# A minibinder and its interface with CutA

The starting design is an 87-residue helical minibinder directed at the divalent-cation tolerance protein CutA from Candidatus Poseidoniales.

Target sequence: MSITSIEDFMSSPLFMPEQLLIILTTLPSEWDEYRVGSFAQLLLESGAACIEYSPVQSVYRWEGQVTSSKEWKLEIKSSFSCKKRLLDVLSLHHPYDVPQLVYLSAETSELYATWASQDLPKDAGE

Starting binder sequence: NMKEKKKIAKEKFENFADNLKENGEFLPQEFAIALKELLENTEDEKEKEILEEIEELFLELSMEFYYEADYDESKIDQIKELLDQLL

Modelled complex:
């Protein structure tokens, strides 16, 4: 995305309150659900609104060969205001040296965007 | 008046910078609004040039955050110095 004016910025996901940040990553299949849950809890404490995880089969090219492996897929939903904190935590604690980190901007309802950006509901459960 | 608008923009940028540096939170909305007002209403050519430089730095900072989730922190200091030149 190219932003060349303040007006362009004010239409971008970094400004618009009805935008949701989604971060996609994977975790090793040898982790059990307790370890994945602990990782999700860490992300929740850092400002994520919701973390969904599921088993996934990944197919990719590695060292010149097509490889297939089992992993945990994590989908992290957050406001954009917490993006730096979440990515700092991922950088420090992610088990892979070069993890998948895919960032998406998504439109959502005003009610869900408001919920995702509130610290109190995410922090009060602790 | 324009002097008050400049003071408001400086205050909003200081808050933005504090939130980012101390809490890791990127909350640009109030500064972006204040900067847009200055860009739209400033007639002095030298002040326009300063505001356009602030705009460029702020947009670059924001795009670094968006794509890398990190940023060149020296741009915060540069924007503060440019805002001080307006006042």
């Amino acid at each position: 995305m190219s932003i060349t004016s303040i007006e362009d910025f004010m239409s971008s996901p970094l400004f618009m309150p009805e935008q949701l940040l989604i971060i996609l990553t994977t975790l090793p299949s040898e982790w059990d659900e307790y370890r994945v849950g602990s990782f999700a809890q860490l992300l929740l404490e850092s400002g994520a609104a919701c973390i969904e995880y599921s088993p996934v089969q990944s197919v990719y090219r590695w060292e010149g060969q097509v490889t297939s492996s089992k992993e945990w897929k994590l989908e992290i939903k957050s406001s954009f205001s917490c993006k730096k904190r979440l990515l700092d935590v991922l950088s420090l604690h992610h088990p892979y040296d070069v993890p998948q980190l895919v960032y998406l901007s998504a439109e959502t309802s005003e009610l869900y965007a408001t919920w995702a950006s509130q610290d109190l509901p995410k922090d009060a459960g602790e | 008046n324009m002097k008050e608008k400049k003071k408001i923009a400086k205050e909003k940028f200081e808050n933005f910078a504090d939130n980012l540096k101390e809490n890791g939170e990127f909350l640009p909305q109030e500064f972006a609004i204040a900067l847009k007002e200055l860009l739209e209403n400033t007639e002095d050519e030298k002040e326009k040039e300063i505001l356009e430089e602030i705009e460029e730095l702020f947009l670059e900072l924001s795009m670094e955050f968006y794509y890398e989730a990190d940023y060149d922190e020296s741009k915060i200091d540069q924007i503060k110095e440019l805002l001080d030149q307006l006042l």

All structures and binding outcomes described here are computed, and none has been measured.

The binder's second and third helices lie against a largely nonpolar stretch near the target's N-terminus, including I3, I6, F9, L14 and F15. The far end of the third helix reaches target F80, K83 and K84, while the loop between the first two helices meets target S81 and R85. Each round makes one edit to the running best, initially the starting design.

## The middle of the third helix

Round 1 changes S to W at position 62, and the variant is predicted to underperform the running best. The binder's small serine rests against target F9. With tryptophan, the complex cannot be modelled with confidence, which suggests that there is too little room for so large a ring.

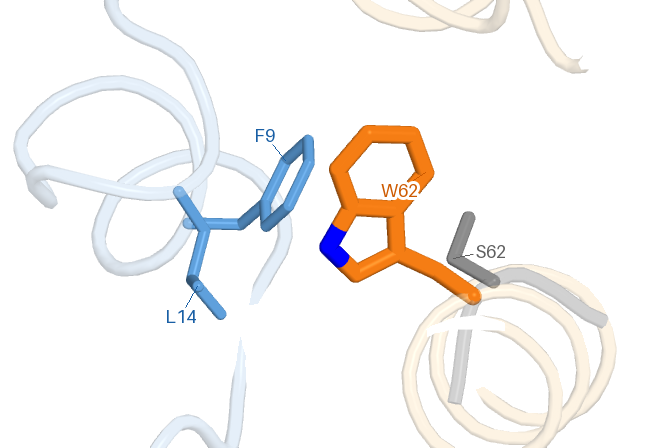
S to W at position 62 beside target F9 and L14, with the old side chain in gray, the new one in orange and target residues in blue. Only one of the repeated predictions is pictured each time, with dashes for its possible hydrogen bonds; some don't hold up in repeat predictions, and the text doesn't count them.

Round 2 changes S to A at position 62, with essentially no change in predicted binding. Alanine touches target F9 as serine does, so small size appears to matter more than the hydroxyl. The serine stays.

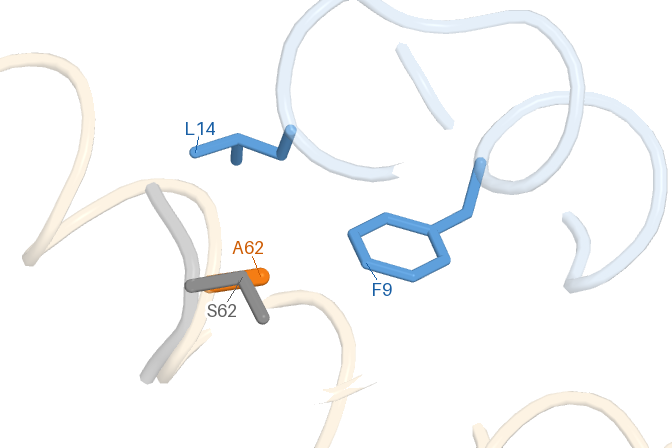
S to A at position 62, with target F9 and L14.

## The loop between the first two helices

In round 3, changing E to I at position 25 greatly increases predicted affinity. The glutamate forms a salt bridge with target R85 but also sits near the like-charged D119. Isoleucine gives up both interactions and lies against target R85, L120 and P121. Elsewhere, binder F26 and Q29 gain hydrogen bonds to target S81 and the L14 backbone, respectively. Nonpolar packing and relief from repulsion plausibly outweigh the salt bridge. The edit enters the running best.

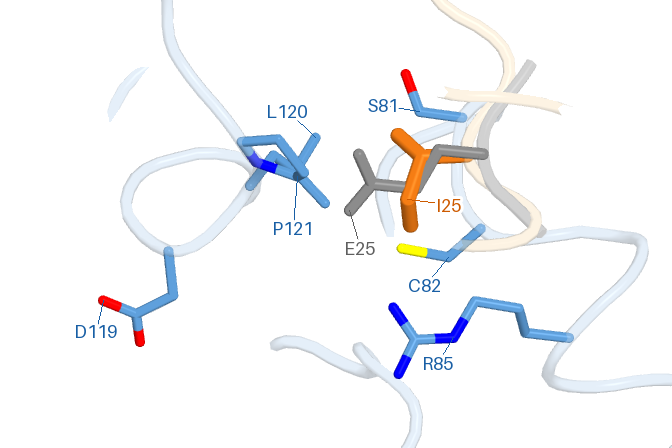
E to I at position 25, with target R85, D119, L120 and P121.

## The end of the third helix

Round 4 changes Y to W at position 66, and the variant falls short of the running best in predicted binding. Tryptophan preserves the tyrosine's packing against target L14 and F80 and the backbone hydrogen bond to K83, but loses M1. Binder Q29 and F65 also lose contacts with target L14, and L59 with I3, as though the larger ring displaced its surroundings.

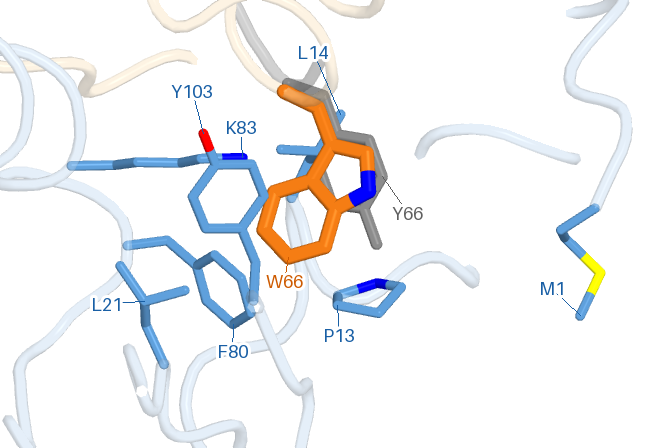
Y to W at position 66, with target M1, L14, F80 and K83.

Round 5 changes F to H at position 65, bringing a large predicted decline. Phenylalanine nestles against target L14, K83 and K84, whereas histidine only grazes F80, K83 and K84. Binder Q29 also loses its hydrogen bond to L14. A smaller, polar ring probably makes a poorer partner for leucine and the hydrocarbon stems of the lysines.

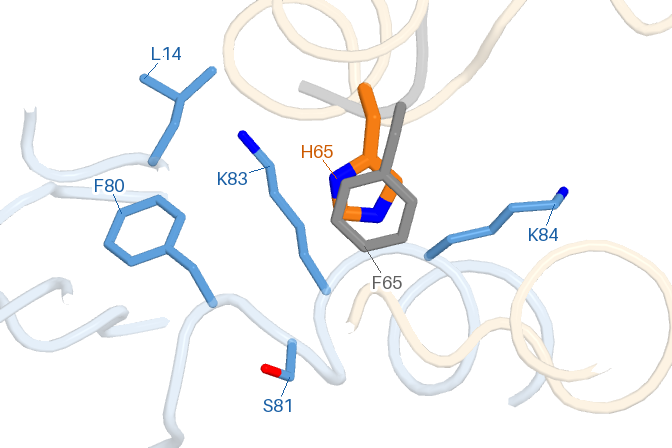
F to H at position 65, with target L14, F80, K83 and K84.

## The second helix

In round 6, changing E to D at position 40 leaves predicted affinity about the same. Both acids lie near target E7, so shortening the side chain does not remove the like-charge pairing. The glutamate stays.

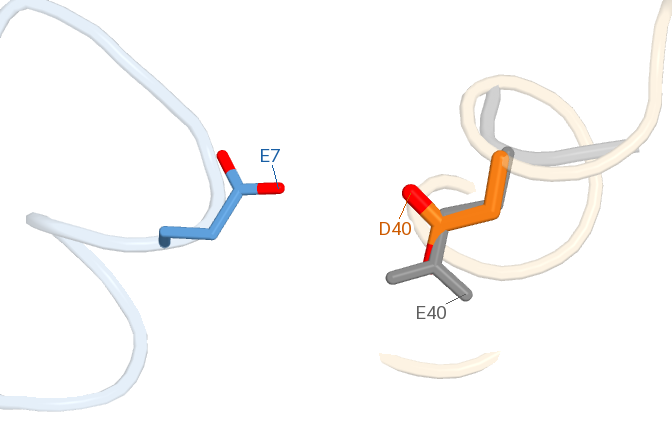
E to D at position 40, with target E7.

Round 7 changes A to V at position 32, and the variant is predicted to outperform the running best. Alanine touches target F9 and F15, and valine additionally reaches I6 and M10. Its extra methyl groups seem to fill spare room in this hydrophobic patch, although binder E55 loses contact with target S5. The valine is carried forward.

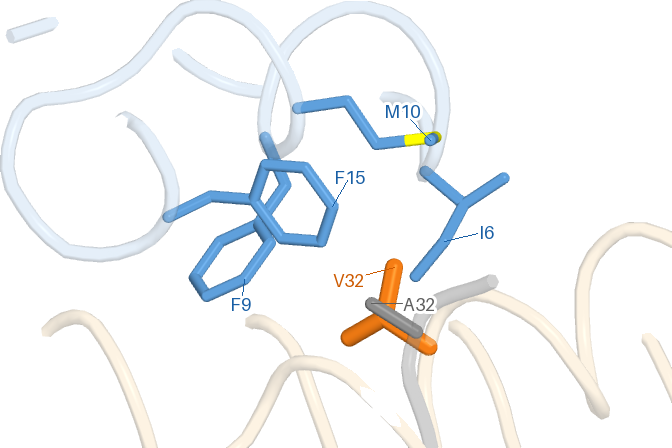
A to V at position 32, with target I6, F9, M10 and F15.

## Along the third helix

Round 8 applies F to H at position 65 to the valine-bearing design, and predicted binding declines sharply. Histidine holds on to target K84 but loses L14 and K83. Binder Q29 and L59 also lose contacts with target L14 and I3, respectively. Fuller packing at position 32 evidently does not compensate.

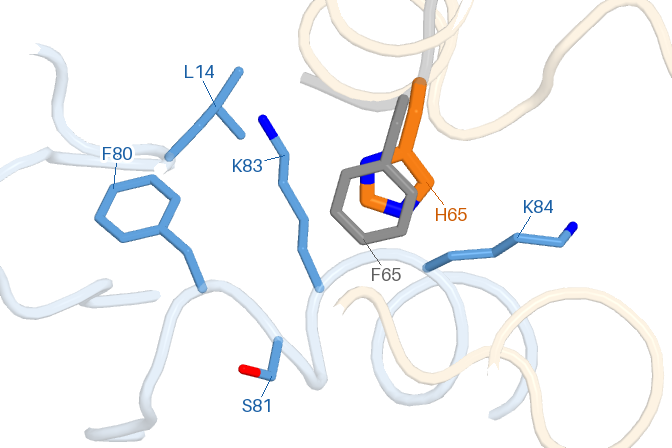
F to H at position 65, with target L14, K83 and K84.

In round 9, changing Y to W at position 66 decreases predicted affinity. Tyrosine here touches target P13 as well as M1, and tryptophan reaches neither. Binder L59 and M63 also part from target I3 and M1, suggesting a looser hold on the N-terminus.

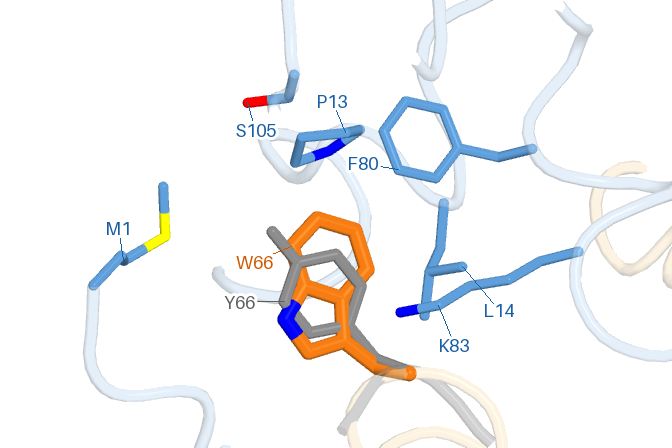
Y to W at position 66, with target M1, P13, L14 and F80.

Round 10 changes E to Y at position 55, and the variant is predicted to bind far less well than the running best. Though close to target E7, the glutamate lies against I6 and hydrogen-bonds to its backbone. A carboxylate suits the exposed backbone amides at the start of a helix, a role tyrosine would probably fill poorly. The variant yields no reliable binding arrangement, so the cause remains uncertain.

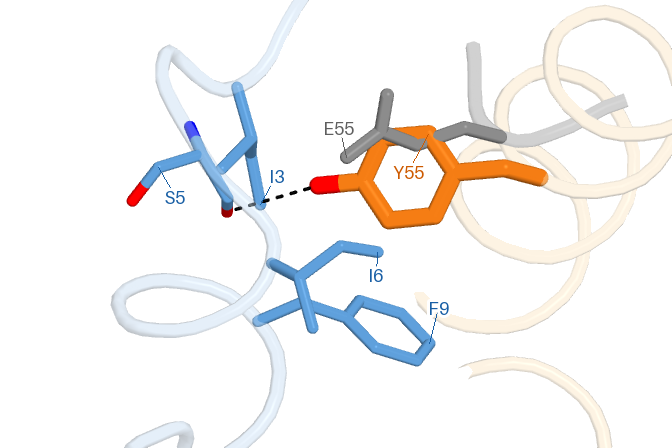
E to Y at position 55, with target S5, I6 and F9.

## Facing the target's C-terminal tail

Round 11 changes L to Y at position 27, and the predicted outcome is an improvement. Leucine only brushes target S81 and A124, while the longer tyrosine settles against K122. Binder N19 gains hydrogen bonds to the backbone of target P121 and K122 and contact with D123, although F26 loses a hydrogen bond to S81. The ring may help hold the tail beside the binder's first helix. This variant becomes the running best.

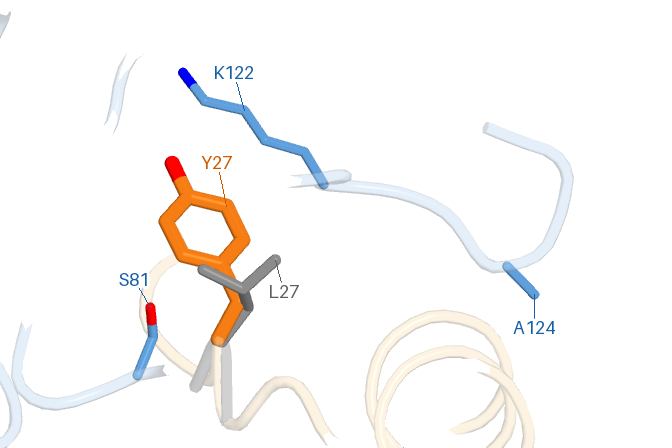
L to Y at position 27, with target S81, K122 and A124.

## The aromatic pair on the third helix

In round 12, changing Y to W at position 66 greatly decreases predicted affinity. Tryptophan again loses target M1. Binder F26 regains its hydrogen bond to S81, but N19 releases the tail. The larger penalty may reflect this distant loss, which the local contacts do not explain.

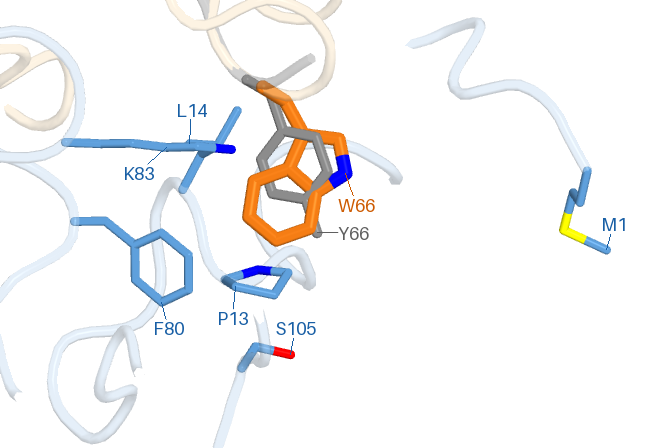
Y to W at position 66, with target M1, L14, F80 and K83.

Round 13 changes F to H at position 65, and the variant falls far below the running best in predicted binding. Histidine retains only target K84, with the same distant changes at binder F26 and N19. Contact with target L14 is lost in every histidine variant, pointing to a need for a nonpolar ring.

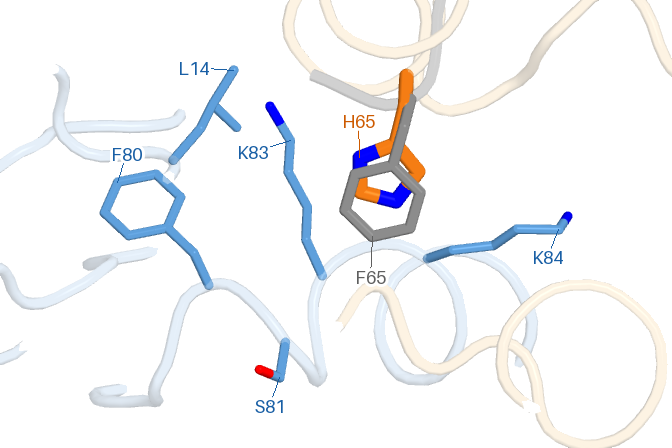
F to H at position 65, with target L14, K83 and K84.

## Around target F9 and the N-terminus

Round 14 changes P to E at position 28, with a steep predicted decline. Proline sits against target F9 at the start of the binder's second helix, and the glutamate variant has no dependable model of the complex. Placing a charge beside F9 and losing proline's rigidity could both contribute.

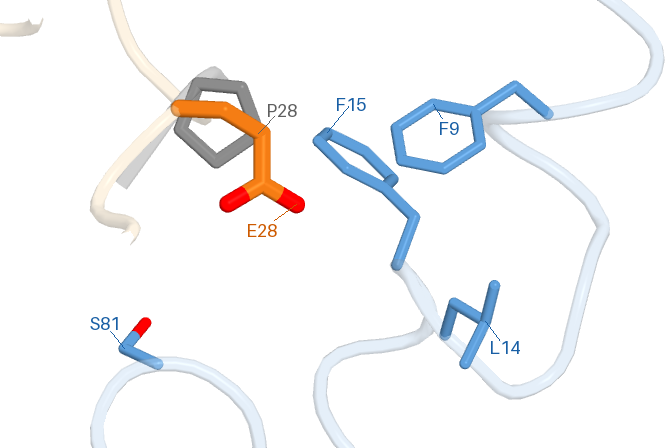
P to E at position 28, with target F9, L14 and F15.

In round 15, changing Y to E at position 67 greatly lowers predicted affinity. Tyrosine hydrogen-bonds to the backbone of target M1, whereas glutamate makes only glancing contact with M1 and K83, perhaps for lack of reach. Binder N19 again loses the tail, while F26 regains its bond to S81.

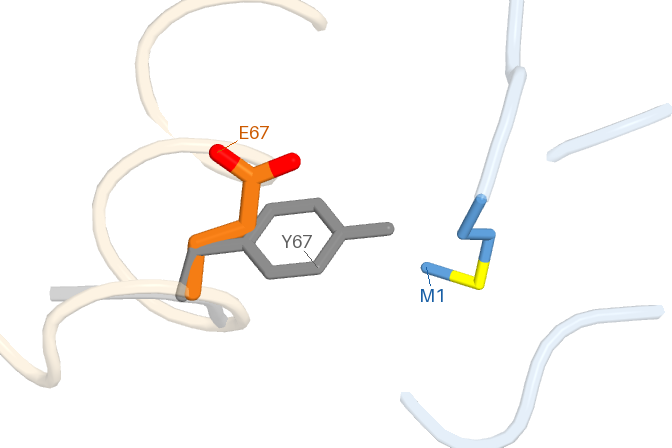
Y to E at position 67, with target M1.

## The loop beside target P121

Round 16 changes I to L at position 25, and the variant is predicted to underperform the running best. Both isomers touch target C82 and R85, but leucine misses P121, and binder N19 loses its tail contacts. Binder F26 and Y27 newly touch target F9 and S81, respectively, without making up the difference. Where the side chain branches appears to matter, in addition to its hydrophobicity.

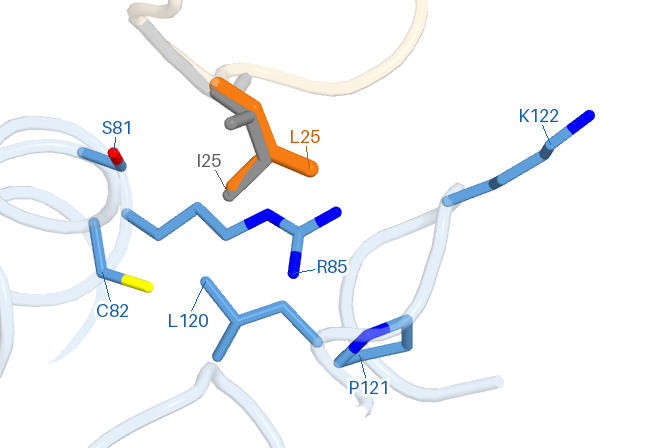
I to L at position 25, with target C82, R85 and P121.

## The core of the interface

Round 17 changes L to F at position 59, and the predicted outcome is a large decline. Phenylalanine keeps leucine's contacts with target I3, T4, S5 and F9 and adds I6, yet binder N19 loses the tail. The local contacts offer no clear explanation, though the bulkier ring may shift the fit.

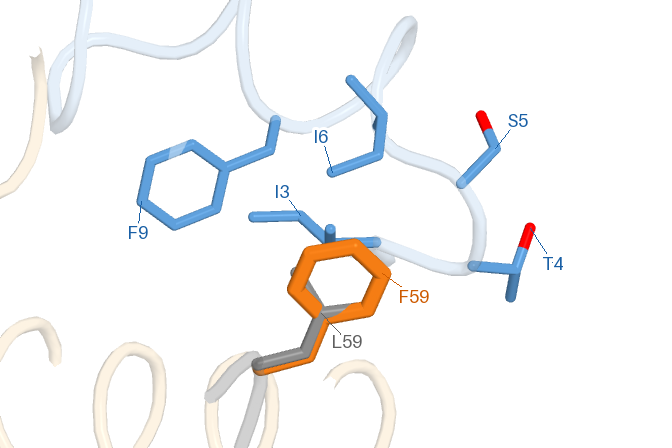
L to F at position 59, with target I3, T4, S5, I6 and F9.

In round 18, changing Q to F at position 29 greatly decreases predicted affinity. Glutamine lies against target F15 and hydrogen-bonds to the backbone of L14 and F15. Phenylalanine keeps the packing but cannot form those bonds. Binder I33 also loses F15, although F26 regains its bond to S81. Even this hydrophobic patch seems to need a polar partner for its backbone.

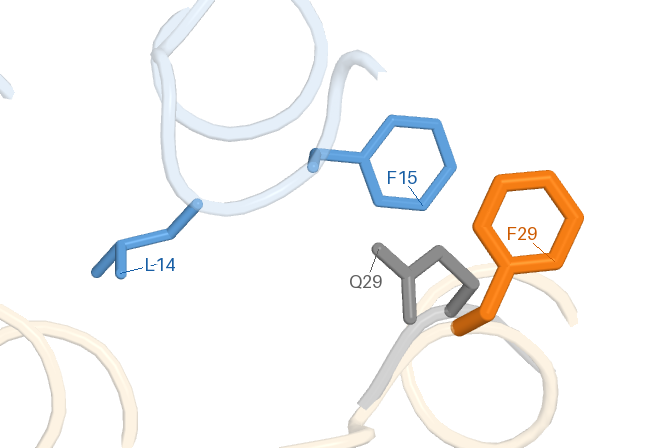
Q to F at position 29, with target L14 and F15.

## What CutA wants from a binder

The best design overall carries E to I at position 25, L to Y at position 27 and A to V at position 32. Its interface is modelled with confidence, and it is predicted to bind far better than the starting design.

Final binder sequence: NMKEKKKIAKEKFENFADNLKENGIFYPQEFVIALKELLENTEDEKEKEILEEIEELFLELSMEFYYEADYDESKIDQIKELLDQLL

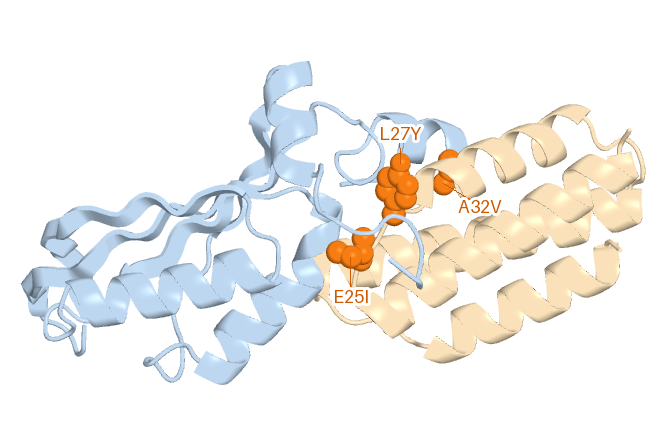
The whole final complex, with the target in pale blue, the binder in pale orange and side chains that differ from the start as orange spheres.

The predictions favor closely fitted side chains over the target's N-terminal patch around I6, F9 and F15: proline at binder position 28, valine at 32, leucine at 59 and a small residue at 62. They favor phenylalanine at 65 and tyrosine at 66 against target L14 and its neighbours, and isoleucine at 25 and tyrosine at 27 toward the tail. Binder Q29, E55 and Y67 supply hydrogen bonds to the target's backbone and are best preserved, while position 40 accepts either acid.

The same predictions disfavor extra bulk at 59, 62 and 66, aromatic replacements at 29 and 55, histidine at 65, leucine in place of isoleucine at 25, and glutamate at 25, 28 or 67. Overall, they favor filling spare room with nonpolar side chains of the appropriate shape while keeping the target's backbone hydrogen-bonded.